User: The site I want to cover on an IrrE N-terminal-like domain-containing protein from Microbacteriaceae mixes charged loops, hydrophobic strand residues and several histidines. How can one nanobody suit them all?

Target: MTKPGGYNPFEHAERLGIQIVYRRLTTSNGLWVPDLHAIFLQPRMRAVHERSVLAHELGHACLGHRHSTPKLERQADHFAARHLIDPQHLDYVRRTSSDPNVWANEVGVTLNLLEVFLKSA

Starting nanobody: DVQLVESGGGLVQPGGSLRLSCVASGFTFSSYNMGWVRQAPGKGLEWVSEILTNGNTEYADSVKGRFAISRDNAKNTLYLQMNRLKPEDTAVYYCARGESKGGFVGYAGQGTQVTVSS

Folding the sequences together gives this model.
Amino acid sequence: MTKPGGYNPFEHAERLGIQIVYRRLTTSNGLWVPDLHAIFLQPRMRAVHERSVLAHELGHACLGHRHSTPKLERQADHFAARHLIDPQHLDYVRRTSSDPNVWANEVGVTLNLLEVFLKSA
Amino acid sequence: DVQLVESGGGLVQPGGSLRLSCVASGFTFSSYNMGWVRQAPGKGLEWVSEILTNGNTEYADSVKGRFAISRDNAKNTLYLQMNRLKPEDTAVYYCARGESKGGFVGYAGQGTQVTVSS
Repeated sequence: MTKPGGYNPFEHAERLGIQIVYRRLTTSNGLWVPDLHAIFLQPRMRAVHERSVLAHELGHACLGHRHSTPKLERQADHFAARHLIDPQHLDYVRRTSSDPNVWANEVGVTLNLLEVFLKSA
Repeated sequence: DVQLVESGGGLVQPGGSLRLSCVASGFTFSSYNMGWVRQAPGKGLEWVSEILTNGNTEYADSVKGRFAISRDNAKNTLYLQMNRLKPEDTAVYYCARGESKGGFVGYAGQGTQVTVSS
């Protein structure tokens, strides 16, 4: 029983048996490690950023990625955007503000993922 | 293609030492940060240590001062020197290839068992 916009990437990881391991990362904010069935996350991210990063890494996991290319990164971004963003909620926020940063914040994603969503619409 | 093979685990008494090795193949070893992750019985994964391509090292608080990570790029080998071992260090230790420029998917080996018991 899921409300619109109710996707929770932490709950999704739990259902897949994927462990989340927080540790300092130097070149990214998240890392899918299929051999460990685990996602490594940068600690102390703001909640909006953390949600977006985790959903992106779950994209790699759900799509069976074992390496990274520009194409595979775009697929993971698309996965994250489609799961995190409720189109009806975004439509409402867009009627009440003209600022894309406000839209991204209100729907709970990074601006990058919002752009991915809008480009695919 | 990418292979990481850990060795050097075993049974050791508290206060003892072990040196783990991880031999890497299938990639340019010197271009990647490398690290160790462990999993104790019935517990989740715990990051242990990392060595960067520039040689800088980082450690979890639980092992600082007791463990030393190093690499030999000529031999494609990562090491973990573990000293003053405690029962709580008992775990499977995994060698992990960390981040590279442009890469967001990591690799790990099959692990080597370390048991610290009287």

Advisor: It has to cover nonpolar surface without burying polar groups unpartnered. The structures and binding outcomes here are all computed, with no measurements behind them. Numbering is sequential along each chain and follows no antibody scheme.

User: Binder Glu50 forms a salt bridge with target Arg23. Tell me what E50D does to affinity.

Advisor: It raises predicted affinity, making this mutant the incumbent, the best design so far. Asp50 keeps the bridge, and binder Ala96 now meets target Phe40. The shorter acid may let the surfaces settle closer in this setting.

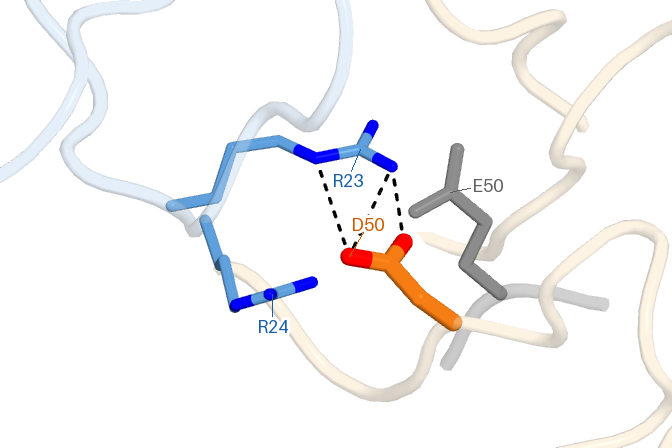
E50D near target Arg23 and Arg24, with the old side chain gray, the new one orange and target residues blue. Here and below, any dashes link polar atoms that lie close in one sampled model; the text goes by what most predictions agree on, which may be fewer bonds.

User: Binder Glu99 lies along target Leu25, Thr26 and Thr27, hydrogen-bonding to both threonines. Would dropping E99V mean missing a better binder?

Advisor: No, predicted binding declines. Val99 rests against target Leu31, which probably does not repay the lost hydrogen bonds.

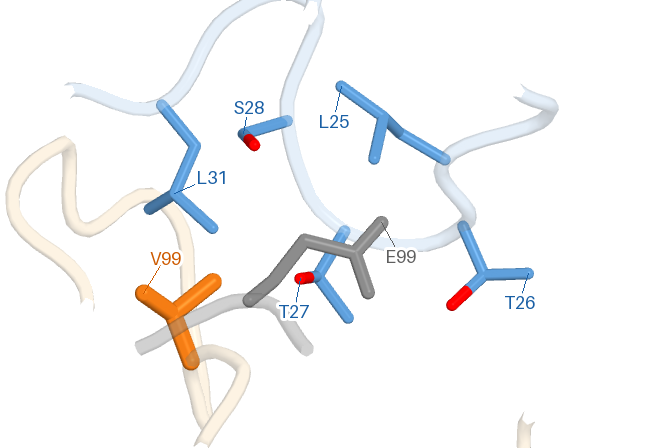
E99V beside target Leu25, Thr26, Thr27 and Leu31.

User: Binder Gly98 only grazes target Leu31. How does G98F compare with the incumbent?

Advisor: It matches it closely in predicted affinity. Phe98 reaches target Arg23, Leu31 and Phe40, but binder Leu45 loses target Val21 and binder Ala96 loses Phe40, so the effects may cancel.

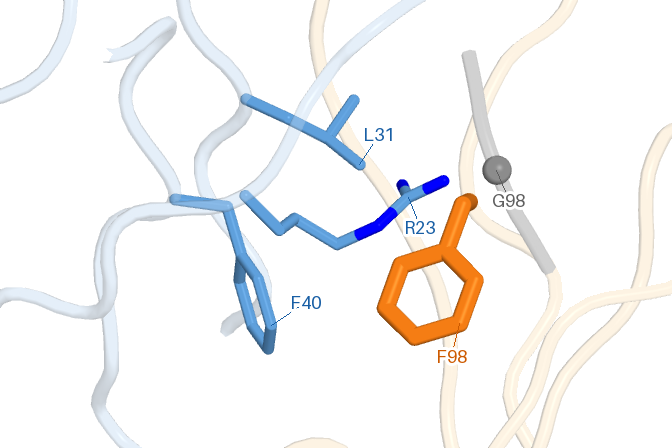
G98F among target Arg23, Leu31 and Phe40.

User: Binder Asn33 hydrogen-bonds to target Thr26. Is the N33L mutant a poorer binder?

Advisor: No, it is predicted to be equivalent. Leu33 merely brushes target Arg23, Arg24 and Thr26, suggesting that the hydrogen bond contributes little.

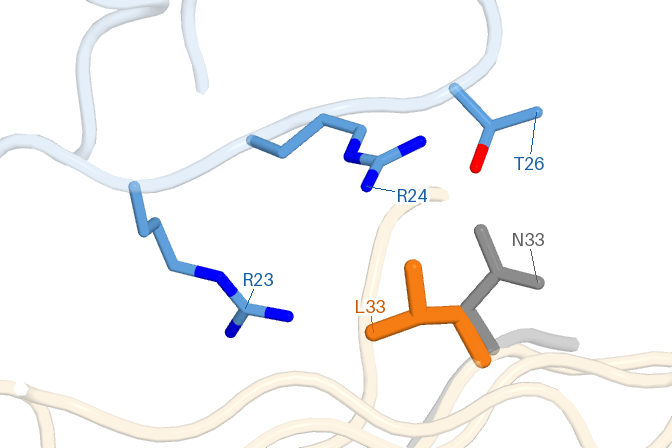
N33L near target Arg23, Arg24 and Thr26.

User: Binder Gly102 has faint contact with target Ser68. What does G102A do to affinity?

Advisor: It leaves computed affinity about the same. Ala102 finds no lasting partner, so its methyl group probably adds nothing to the interface.

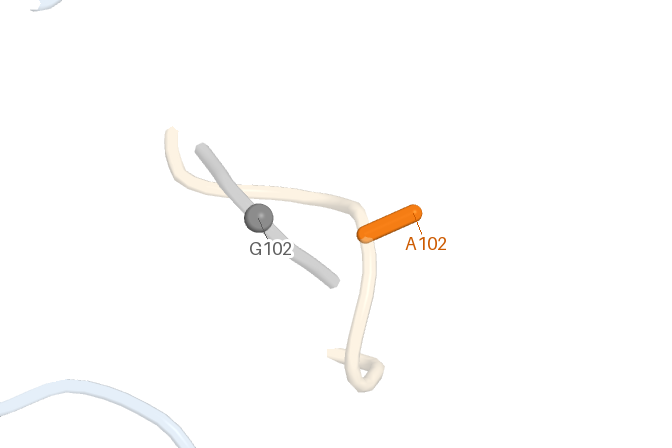
G102A, with no target residue close enough to draw.

User: Binder Asp50 pairs with target Arg23. If I skip D50W, do I miss a better binder?

Advisor: No, predicted binding falls sharply. The mutant cannot be placed reliably on the target. Tryptophan removes the charge and likely crowds the arginine.

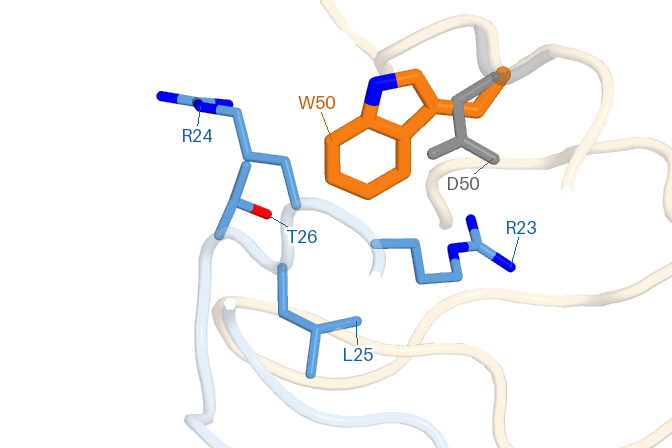
D50W laid onto the incumbent's pose, beside target Arg23 through Thr26.

User: How does N33Q, which lengthens the binder amide bonded to target Thr26, compare with the incumbent?

Advisor: Their modelled affinities are close. Gln33 keeps that bond and adds others to the backbone of target Arg24 and Thr26. Binder Glu99 meanwhile trades a bond to Thr26 for one to target Thr27. Extra hydrogen bonds here may do little more than replace those to water.

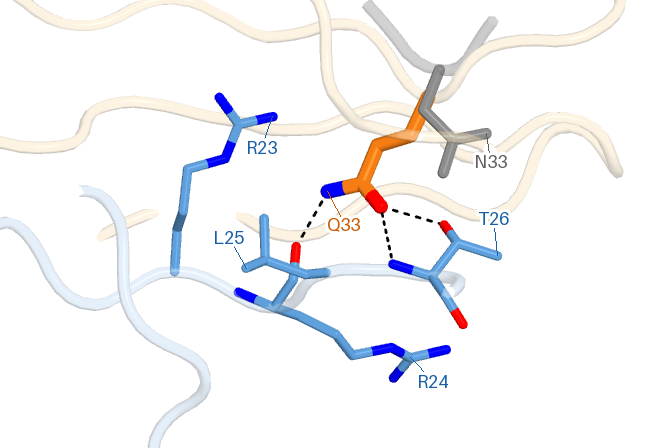
N33Q alongside target Arg23 through Thr26.

User: Binder Val105 nestles among target Trp32, Pro34, His60, Arg66 and His67. Does V105W make a poorer binder?

Advisor: Yes, it is predicted to. Trp105 adds target His65 and Ser68 and bonds to the His67 backbone, but loses Pro34. Despite its reach, the large ring probably fits less well than valine.

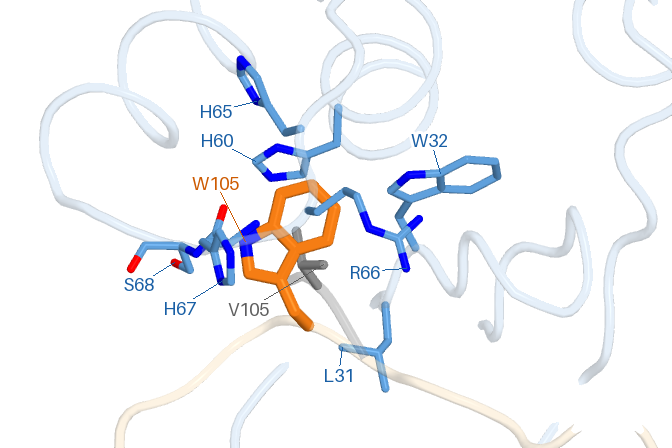
V105W among target Trp32, His60 and His65 through Ser68.

User: D50A replaces the binder acid paired with target Arg23. Tell me its effect on affinity.

Advisor: It lowers predicted affinity. Ala50 hardly reaches Arg23, and binder Ala96 leaves target Phe40. Since small and large neutral residues both lose, the charge itself appears to matter.

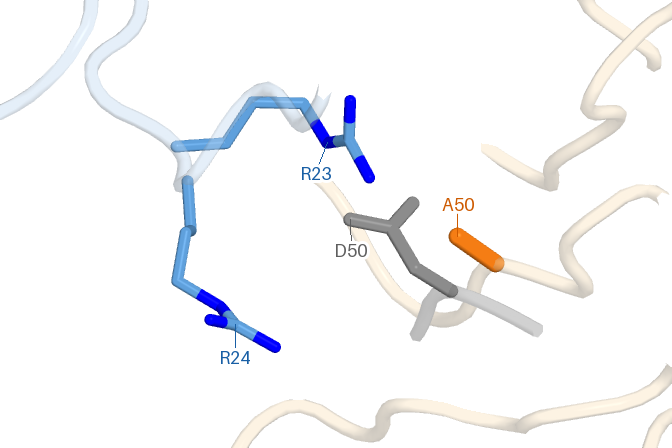
D50A near target Arg23 and Arg24.

User: Binder Gly106 shares a backbone hydrogen bond with target Trp32. Would leaving out G106R cost me a better binder?

Advisor: No, expected binding is far weaker, and no dependable bound arrangement emerges. Pairing so closely with the target strand may leave no room for a long side chain.

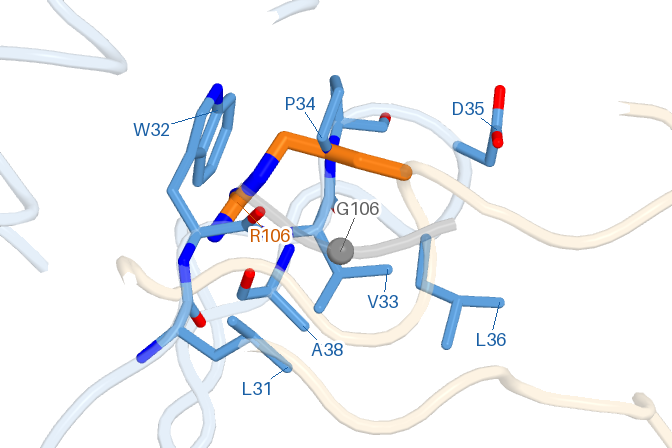
G106R laid onto the incumbent's pose, near target Leu31 through Leu36.

User: How does G106F, at that same glycine facing target Trp32, compare with the incumbent?

Advisor: It falls far short in the predictions, again without a reliable placement. Charged and aromatic replacements both fail, which points to glycine's small size or backbone freedom.

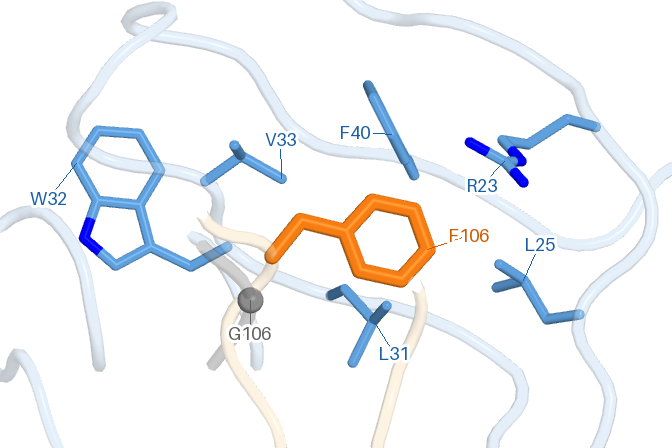
G106F near target Leu31, Trp32, Val33 and Phe40.

User: Binder Phe104 contacts target Ser28 and Glu73 and pairs backbones with Trp32. Is the F104L mutant a poorer binder?

Advisor: No, it is computed to be equivalent. Leu104 retains only the Glu73 contact, so the phenyl ring seems to offer no special advantage.

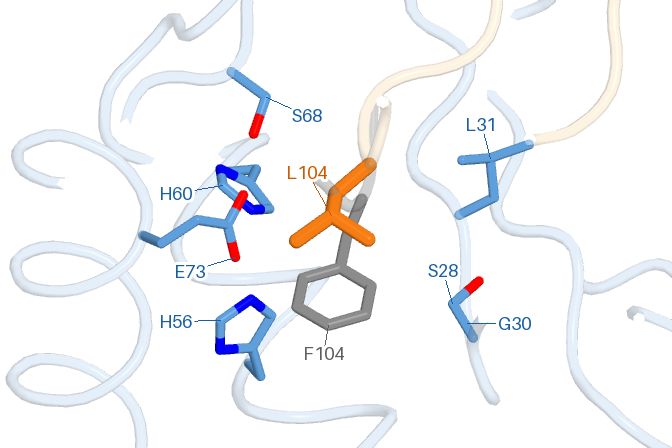
F104L near target Ser28, His56, His60 and Glu73.

User: Binder Gly103 skims target Leu31, Ser68 and Glu73. What does G103Q do to affinity?

Advisor: It raises predicted affinity and joins E50D in the incumbent. Gln103 only brushes Leu31 and Ser68, so the contacts do not explain the gain.

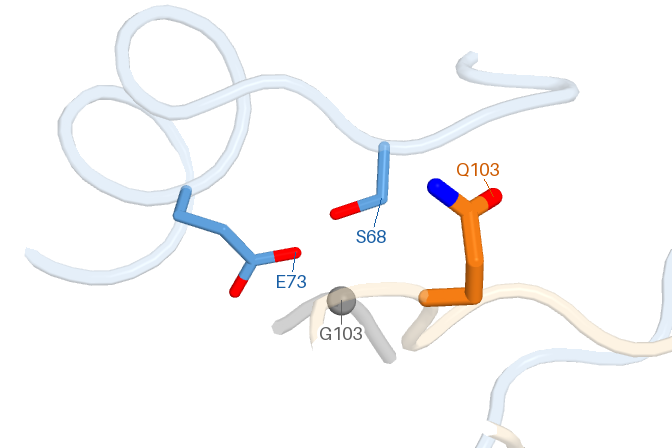
G103Q near target Ser68 and Glu73.

User: In this incumbent, binder Phe104 rests on target Ser28 and Glu73. Would dropping F104H mean missing a better binder?

Advisor: Yes, keep it: predicted binding improves, and it becomes the incumbent. His104 lies against target His56, Glu57 and Glu73 and hydrogen-bonds to Glu57 and the Gly30 backbone. Its own backbone bonds to target Trp32 and Glu73. Binder Gln103 also settles onto target Ser68, while binder Glu58 and Ala96 lose packing against target Arg24 and Phe40, respectively. Imidazole probably suits this polar recess because it can form hydrogen bonds that a phenyl ring or leucine side chain cannot.

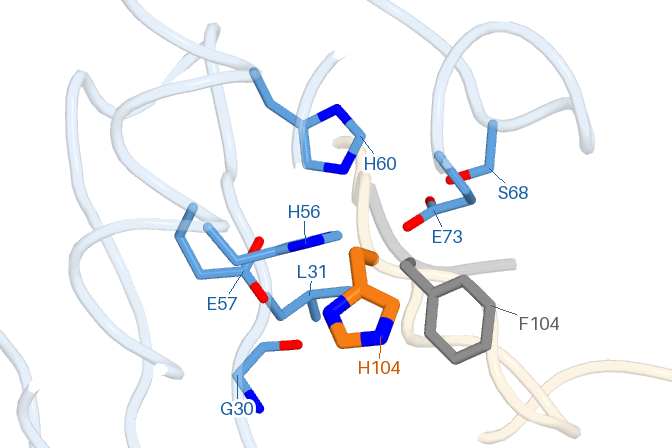
F104H among target Gly30, His56, Glu57 and Glu73.

User: Binder Gly102 now has no stable target contact. Does G102T make a poorer binder?

Advisor: Yes, in the predictions. The Thr102 backbone bonds to target Ser68, but binder His104 loses its bond to target Gly30. As alanine is tolerated, threonine's branching may be distorting the loop.

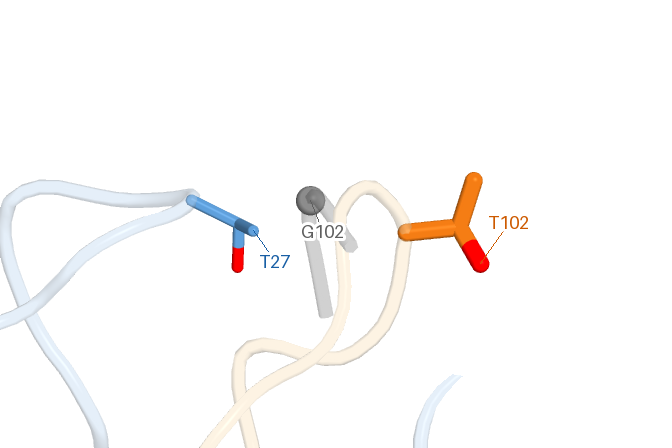
G102T near target Thr27.

User: Binder Val105 still sits among target Trp32, Pro34, His60, Arg66 and His67. Tell me what V105Q does.

Advisor: It greatly lowers predicted affinity. Gln105 touches Arg66 and His67 and bonds to their backbones, but leaves the other three. Binder Gln103 loses target Ser68 and binder His104 its bond to target Glu73, although binder Leu52 and Ala96 gain target Arg24 and Phe40. Losing a compact hydrophobic fit is the likely cost.

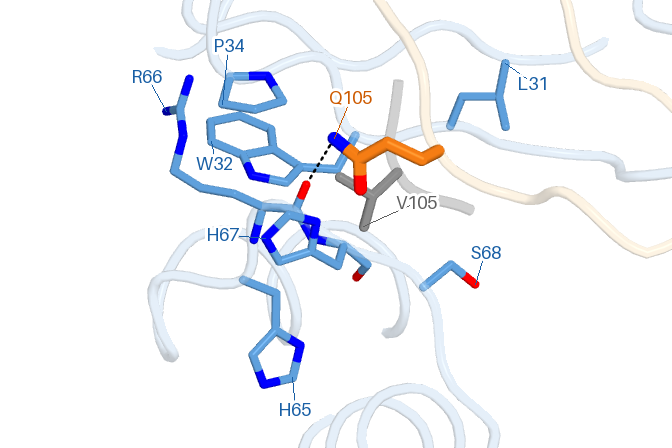
V105Q near target Trp32, Pro34, Arg66 and His67.

User: Binder Glu99 now leans on target Leu31. How does E99V compare with the present incumbent?

Advisor: It outperforms it in predicted affinity and takes its place. Val99 keeps Leu31 and bonds through its backbone to target Thr27. The same change loses when glutamate has hydrogen bonds to give up. With Gln103 and His104 in the binder those bonds are already absent, so valine's better match to leucine may prevail.

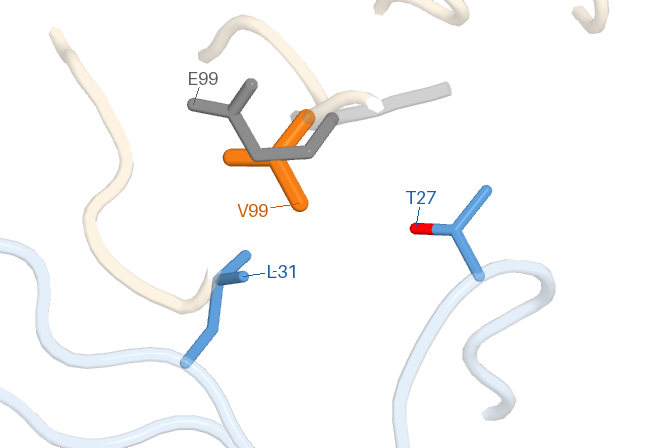
E99V beside target Thr27 and Leu31.

User: Binder Asp50 still bridges to target Arg23. Would omitting D50E mean missing a better binder?

Advisor: No, predicted binding is about the same, so Asp50 stays. Glu50 keeps the bridge, and binder Val37 gains contact with target Phe40. Aspartate's earlier advantage apparently depends on the surrounding sequence.

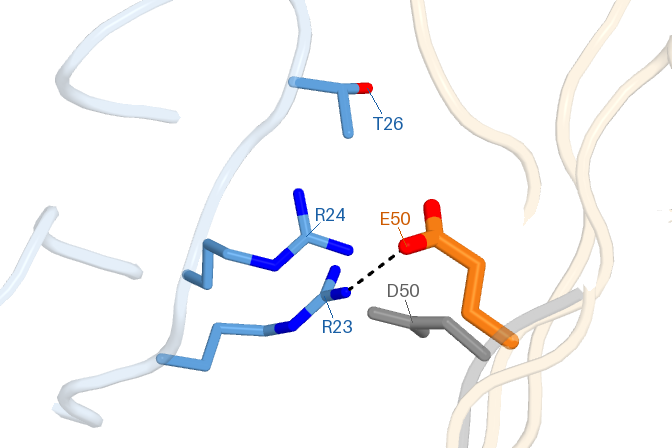
D50E near target Arg23, Arg24 and Thr26.

User: Which design comes out best overall?

Advisor: E50D/E99V/G103Q/F104H, which has a confidently modelled interface and is predicted to bind far better than the start.

Its sequence: DVQLVESGGGLVQPGGSLRLSCVASGFTFSSYNMGWVRQAPGKGLEWVSDILTNGNTEYADSVKGRFAISRDNAKNTLYLQMNRLKPEDTAVYYCARGVSKGQHVGYAGQGTQVTVSS

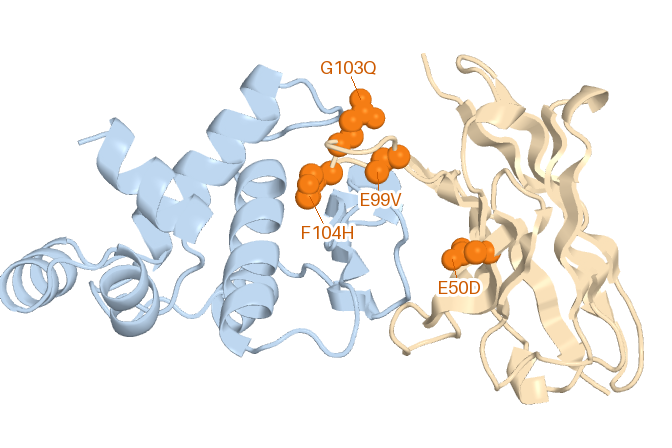
The whole final complex, with the target pale blue, the binder pale orange and side chains that differ from the start as orange spheres.

User: What does this target want from a binder?

Advisor: The predictions favor an interface centered on binder positions 104 to 106: histidine for the polar recess at target Glu57, compact valine against target Trp32 and Pro34, and glycine where the backbones pair. They also favor an acid at binder position 50 facing target Arg23, glutamine at 103 and, with Gln103 and His104 present, valine at 99 against target Leu31. Binder Leu45, Tyr94 and Ala108 cover target Leu36, while binder Trp47 and Glu58 engage target Arg23 and Arg24, though no mutant tests these positions.

They disfavor removing the binder's charge at 50, large side chains at 106, bulky or polar ones at 105, and threonine at 102. Extra contacts from 33 or 98 bring no predicted gain, so fit appears to matter more than touching more of the target.